The target was bacterial S-adenosylmethionine decarboxylase, possibly a single domain of it.

Target sequence: MARDDYKRTEINGIKYYGKHLMLTAVACNENLLSIEKLSMFVKEMIPKIDMVSFGDLVIHRFGEGKEVGISAVQLIVTSAITIHTNDGARDMYLDVFSCKWYDENIIVDMVKEFFAPESMHVANVLRR

Starting minibinder: SAKYTKQQIALVIDAMVDHPASHHYYMNPDAGPDEPFDYDKARSRAIAFVRSAKKEGGIEEIDQ

A model of the two together, with the target as the first chain:
Amino acid sequence: MARDDYKRTEINGIKYYGKHLMLTAVACNENLLSIEKLSMFVKEMIPKIDMVSFGDLVIHRFGEGKEVGISAVQLIVTSAITIHTNDGARDMYLDVFSCKWYDENIIVDMVKEFFAPESMHVANVLRR
Amino acid sequence: SAKYTKQQIALVIDAMVDHPASHHYYMNPDAGPDEPFDYDKARSRAIAFVRSAKKEGGIEEIDQ
Repeated sequence: MARDDYKRTEINGIKYYGKHLMLTAVACNENLLSIEKLSMFVKEMIPKIDMVSFGDLVIHRFGEGKEVGISAVQLIVTSAITIHTNDGARDMYLDVFSCKWYDENIIVDMVKEFFAPESMHVANVLRR
Repeated sequence: SAKYTKQQIALVIDAMVDHPASHHYYMNPDAGPDEPFDYDKARSRAIAFVRSAKKEGGIEEIDQ
């Protein structure tokens, strides 16, 4: 089944399958505890990074003990956005994967605006 | 509430499993960076999330 280079149309030698952003926002403000604020964050992000939702946002309080927080999944046409939060630490774990290019600085700026974290850790992986 | 077919629910589970960095460190805070990814645990937690969301009205499973 593996036609290994089947999906790769070479333009100057490089083609990407997608980009995976992994963002950790540490010690966010109280908006992180709000399903409403997280919902607004995801719904505002999607058009700003030029994506299209595939179905409604799934967002729900989830976890036990020290892992209690909010979990969210938004399917998009080209992949998905997931969020997990921790109520006690007010840490947010945000993953954005897309086969379509997007400007992760837009996402970083939105995280700062909505949640005012004390620090962030950002990693990107390009899939070739 | 999200009205999802069985196929869309499967995509939600796949997304939660395919994004393992957040699940690995968040859902298992005692795991070090050298521990291998636990696919079965990630999948079990994704299924538990969906079940909890369905019980609380965050997901409504529909035909079609």

All structures and binding outcomes here were computed, with no affinity measurements behind them.

## Candidate 1

When arginine in place of Gln8, tyrosine in place of Ser22 and arginine in place of His23 were introduced into the starting design, predicted binding was greatly weakened. The binder's Ser22 had hydrogen-bonded to target Asp95, while Gln8 and His23 contributed little. No reliable complex emerged to explain the loss, and the start remained the running best.

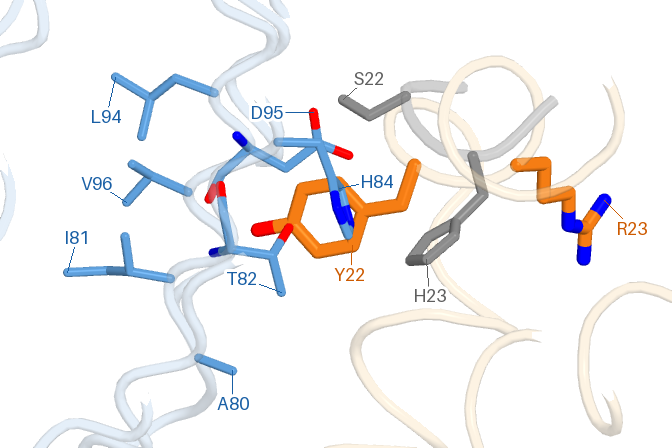
Tyr22 and Arg23 overlaid on the earlier pose near target Thr82, His84 and Asp95, with old side chains gray, new ones orange and target residues blue. The close-ups each come from a single predicted structure, whose polar contacts are dashed; the text goes by what most predictions agree on, which may be fewer bonds.

## Candidate 2

My guess from the modelling was that arginine in place of His23, aspartate in place of Asn28 and phenylalanine in place of Tyr39 weakened binding severely. Of these, only Asn28 had even grazed the target, at Glu67. Aspartate might have repelled that acid, but the placement was too uncertain to tell.

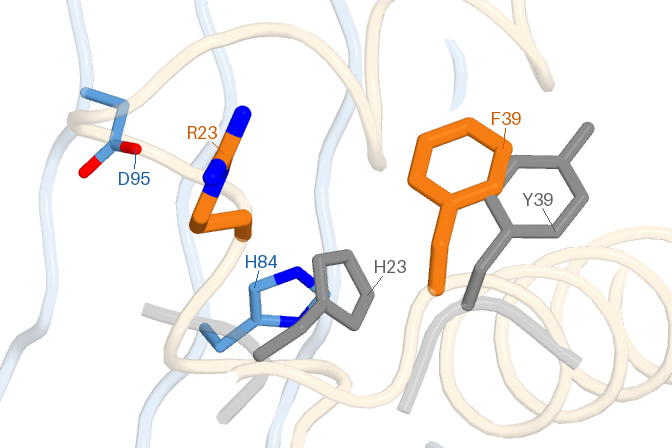
Arg23 and Phe39 overlaid on the earlier pose, with target His84 and Asp95.

## Candidate 3

Against the target, arginine in place of Leu11, glutamate in place of Ala48 and tyrosine in place of Phe49 made for a far worse predicted binder, with no dependable pose. The binder's Leu11 had rested on target Phe54 and Leu75, and Ala48 and Phe49 on target Phe62. Polar groups probably suited these greasy surfaces poorly.

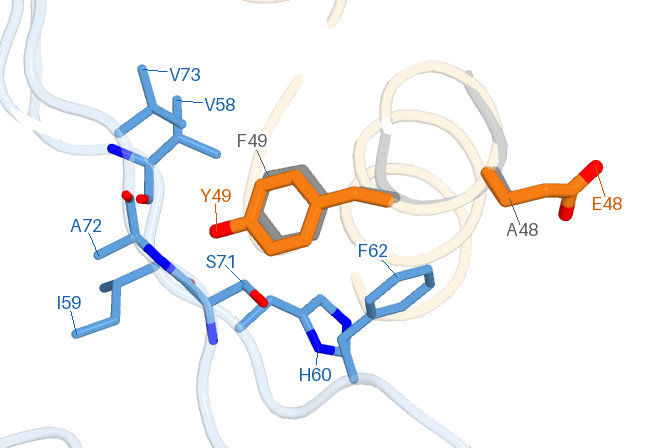
Tyr49 and Glu48 overlaid on the earlier pose near target Val58, His60 and Phe62.

## Candidate 4

For this binder, leucine in place of Ala2, phenylalanine in place of Val12 and isoleucine in place of Ala21 greatly hindered predicted binding. Ala2 had met target Asp56, and Val12 had fitted against target Val73 and Leu75. Crowding was plausible, though no trustworthy pose showed it.

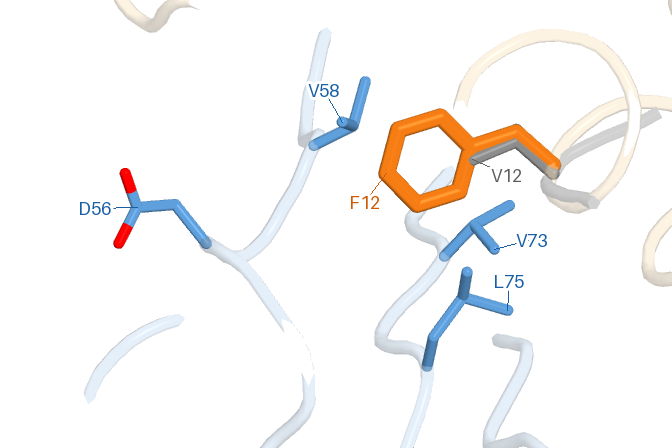
Phe12 with target Val58, Val73 and Leu75.

## Candidate 5

When phenylalanine in place of Tyr26, serine in place of Phe49 and lysine in place of Glu56 were introduced, predicted binding fell sharply and docking became uncertain. The binder's Phe49 had spanned target Val58, His60, Phe62 and Ser71. Serine could hardly cover that patch, making it my main suspect.

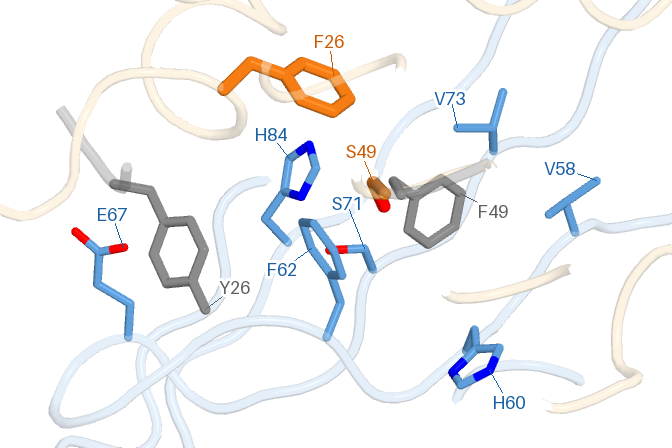
Ser49 and Phe26 overlaid on the earlier pose, with target His60, Phe62 and His84.

## Candidate 6

My reading of the prediction was that lysine in place of Asp30, leucine in place of Ala53 and glutamine in place of Glu56 weakened binding greatly. No convincing pose remained. The binder's Asp30 had formed a salt bridge with target Lys66, which lysine would presumably repel, and the other positions bordered target His60.

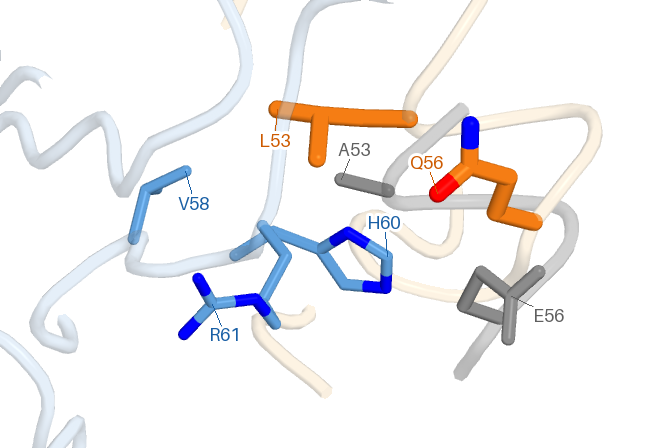
Leu53 and Gln56 with target Val58, His60 and Arg61.

## Candidate 7

Against the target, glycine in place of Leu11, glutamate in place of Asp18 and lysine in place of Ala53 made for a much poorer predicted binder that could not be placed reliably. Glycine removed the side chain covering target Phe54 and Leu75, and may have loosened the binder's first helix. The start was still the running best.

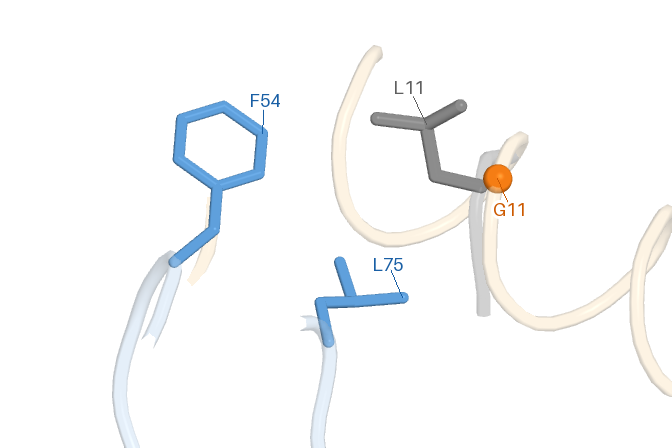
Gly11 overlaid on the earlier pose beside target Phe54 and Leu75.

## Candidate 8

For this binder, glutamate in place of Pro20, tyrosine in place of Ser22 and arginine in place of His23 greatly helped predicted binding, and the candidate became the running best.

The binder's His23 had made no lasting contact. Arg23 lay along target Met22 and Tyr93, formed a salt bridge with Asp95, and hydrogen-bonded to Thr24 and the backbone of Leu23 and Leu94. Arginine's reach and multiple donors seemed well matched to this site. Tyr22 traded serine's bond to target Asp95 for contact with His20 and Val125 and a hydrogen bond to Arg127. The binder's Asp18 also paired with target Arg127, while its Arg45 lost a salt bridge to target Glu67.

Tyr22 and Arg23 had also appeared in candidate 1, so they did not guarantee a gain. Glu20 made no steady contact, but replacing proline may have let the helix present them better.

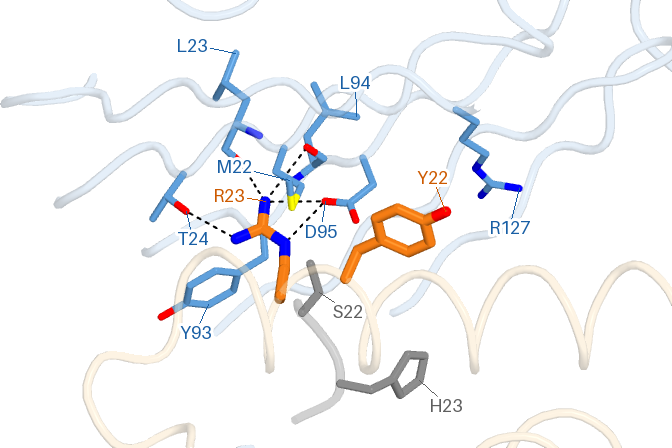
Arg23 and Tyr22 with target Met22, Tyr93, Asp95 and Arg127, the old binder overlaid on the new pose.

## Candidate 9

When arginine in place of Gln8, asparagine in place of Asp14 and phenylalanine in place of Met27 were introduced into the running best, predicted binding was essentially unchanged. The binder's Phe27 met target Met22 and His121 as methionine had, Arg8 kept target Phe54 but lost Leu75, and Asn14 stayed off the interface. These edits were not kept.

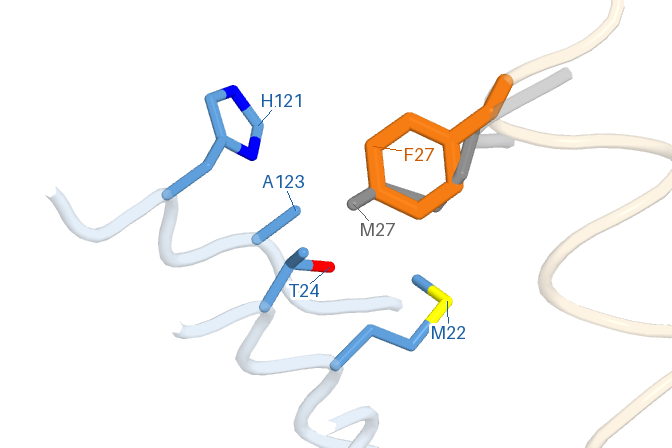
Phe27 with target Met22, Thr24 and His121.

## Candidate 10

My guess from the models was that alanine in place of Ser1, methionine in place of Ala2 and lysine in place of Glu56 weakened binding. Met2 still touched target Asp56, but the binder's Tyr4 lost target Gly55 and Leu75. Lys56 exchanged contact with target His60 for a hydrogen bond to the Arg61 backbone, apparently too little compensation.

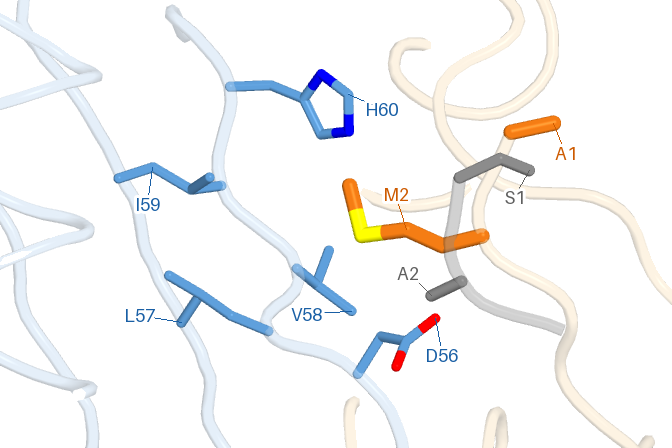
Met2 and Ala1 with target Asp56, Leu57 and Val58.

## Candidate 11

Against the target, isoleucine in place of Gln8, tyrosine in place of Asp18 and valine in place of Arg23 made for a far worse predicted binder, without a credible pose. The edits removed the charges pairing with target Arg127 and Asp95, and valine could not supply arginine's hydrogen bonds, which probably mattered.

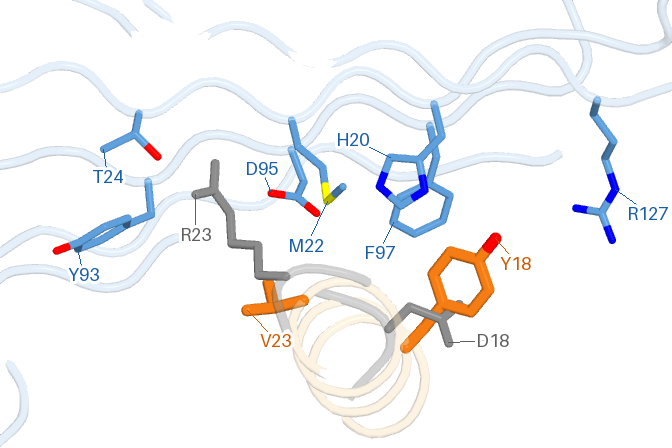
Val23 and Tyr18 with target Tyr93, Asp95 and Arg127.

## Candidate 12

For this binder, leucine in place of Tyr4, asparagine in place of Glu56 and serine in place of Gly58 helped predicted binding, and all were carried into the new running best.

Leu4 gave up tyrosine's contact with target Leu75 and its hydrogen bond to the Asp56 backbone, but nestled against Gly55, Asp56 and Val58. The binder's Lys3 gained a backbone hydrogen bond to target Asp56, suggesting that the smaller neighbour let the strand settle. Asn56 stayed against target His60, and Ser58 added a hydrogen bond to it that glycine had lacked. No edit could be credited alone.

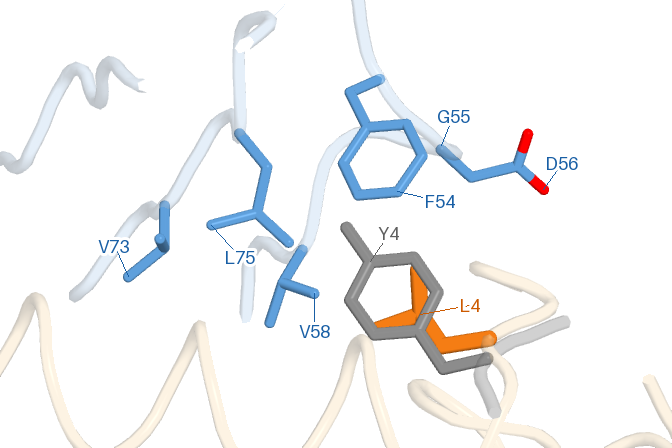
Leu4 with target Gly55, Asp56, Val58 and Leu75.

## Candidate 13

When arginine in place of Lys3, glutamate in place of Arg23 and glycine in place of Tyr26 were introduced, predicted binding was weakened. Arg3 preserved the backbone bond, but Glu23 lost arginine's whole network, plausibly repelled by target Asp95. Gly26 gave up target Met22 and Val125, and the binder's His19 lost target Thr82 and Tyr93.

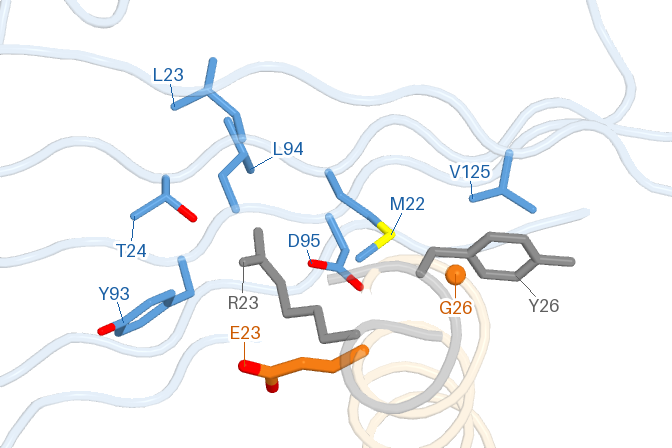
Glu23 and Gly26 with target Met22, Asp95 and Val125.

## Candidate 14

My reading was that tyrosine in place of Val12, phenylalanine in place of Tyr26 and glycine in place of Ala53 weakened predicted binding. Phe26 kept its contacts, while Gly53 only brushed target His60. Tyr12 newly reached target Val58 and the Asp56 backbone, but the binder's Leu4 lost target Gly55 and Asp56, and Gln8 lost target Phe54. The larger ring may have displaced its neighbours.

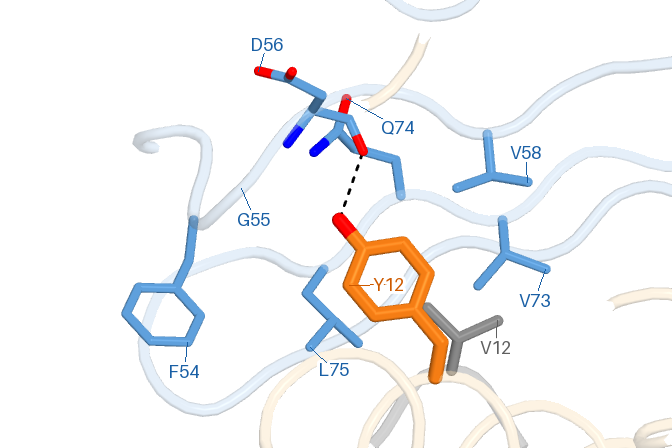
Tyr12 with target Asp56, Val58, Val73 and Leu75.

## Candidate 15

Against the target, histidine in place of Met27, histidine in place of Phe49 and asparagine in place of Ser52 made for a much worse predicted binder. His49 kept only target Phe62, and Asn52 lost serine's hydrogen bond to target His60. His27 swapped target Met22 and His121 for a bond to Thr24, and the binder's Tyr22 and Arg23 shed contacts too. Polar rings seemed poor substitutes for hydrophobic cover.

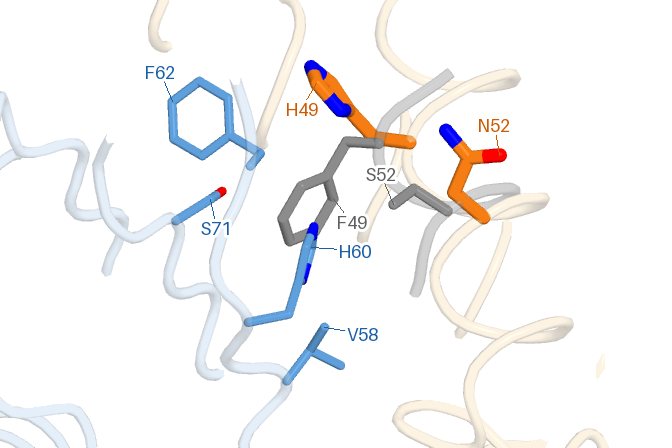
His49 and Asn52 with target Val58, His60, Phe62 and Ser71.

## Candidate 16

For this binder, tryptophan in place of Leu11, arginine in place of Val12 and tryptophan in place of Arg23 severely hindered predicted binding. No pose was reliable, but the edits brought bulk and charge to the hydrophobic patch around target Leu75 and removed the salt bridge to target Asp95, and either could have been costly.

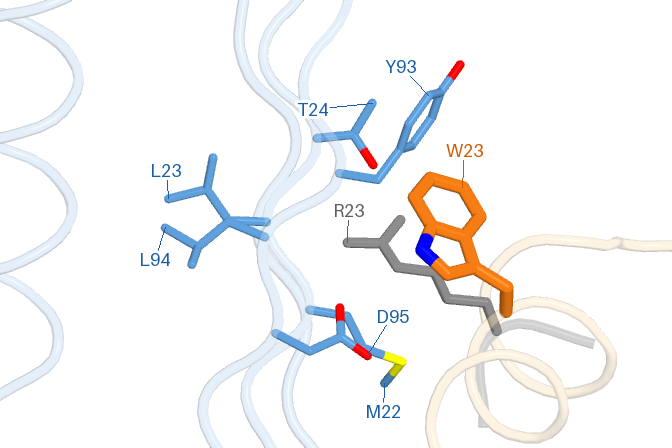
Trp23 overlaid on the earlier pose near target Met22, Tyr93 and Asp95.

## Candidate 17

When glutamate in place of Gln8, phenylalanine in place of Met16 and arginine in place of Ile59 were introduced, predicted binding was greatly weakened. Glu8 kept glutamine's contacts, but Phe16 left target Val73 for Phe62 and His84, and Arg59 lost isoleucine's hold on target Val58. The binder's Leu4 and Phe49 also lost contacts, suggesting a wider shift.

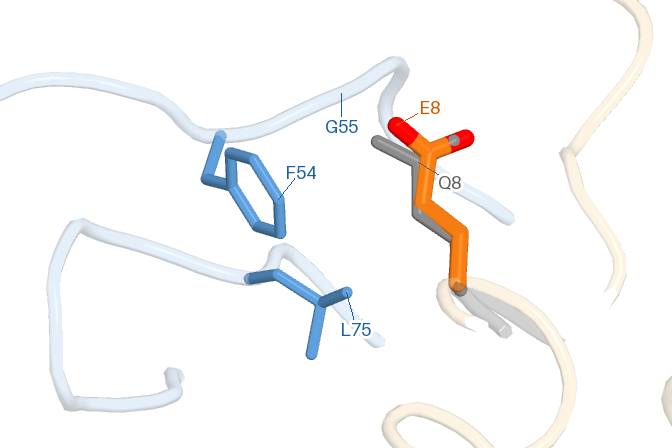
Glu8 with target Phe54, Gly55 and Leu75.

## What the predictions favored

Candidate 12 was the overall best, confidently docked and predicted to bind far better than the start. It carried Leu4, Glu20, Tyr22, Arg23, Asn56 and Ser58.

Final sequence: SAKLTKQQIALVIDAMVDHEAYRHYYMNPDAGPDEPFDYDKARSRAIAFVRSAKKNGSIEEIDQ

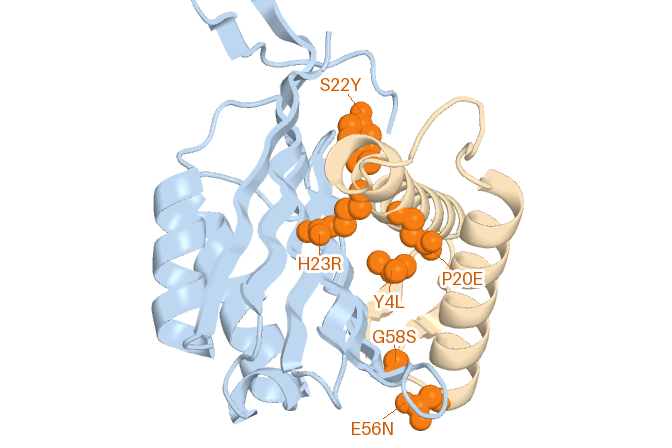
The final complex, with the target pale blue, the binder pale orange and side chains changed from the start as orange spheres.

Since edits always came in groups, these preferences were inferences. Around target Asp95 and Arg127, the predictions favored the binder's His19, Asp18, Tyr22 and Arg23, with glutamate rather than proline at position 20. Every candidate that replaced Arg23 lost ground.

The hydrophobic surfaces favored modest aliphatic side chains at binder positions 11, 12 and 16 against target Phe54, Val73 and Leu75, and Phe49 against target Val58 and Phe62. Target Met22 suited a ring at position 26 and methionine or phenylalanine at 27. At the edges, the models favored Leu4 beside target Asp56 and small polar residues at 52, 56 and 58 around target His60. They argued against charge or extra bulk at 11 and 12, polar replacements for Phe49, and glycine where a side chain had covered the target.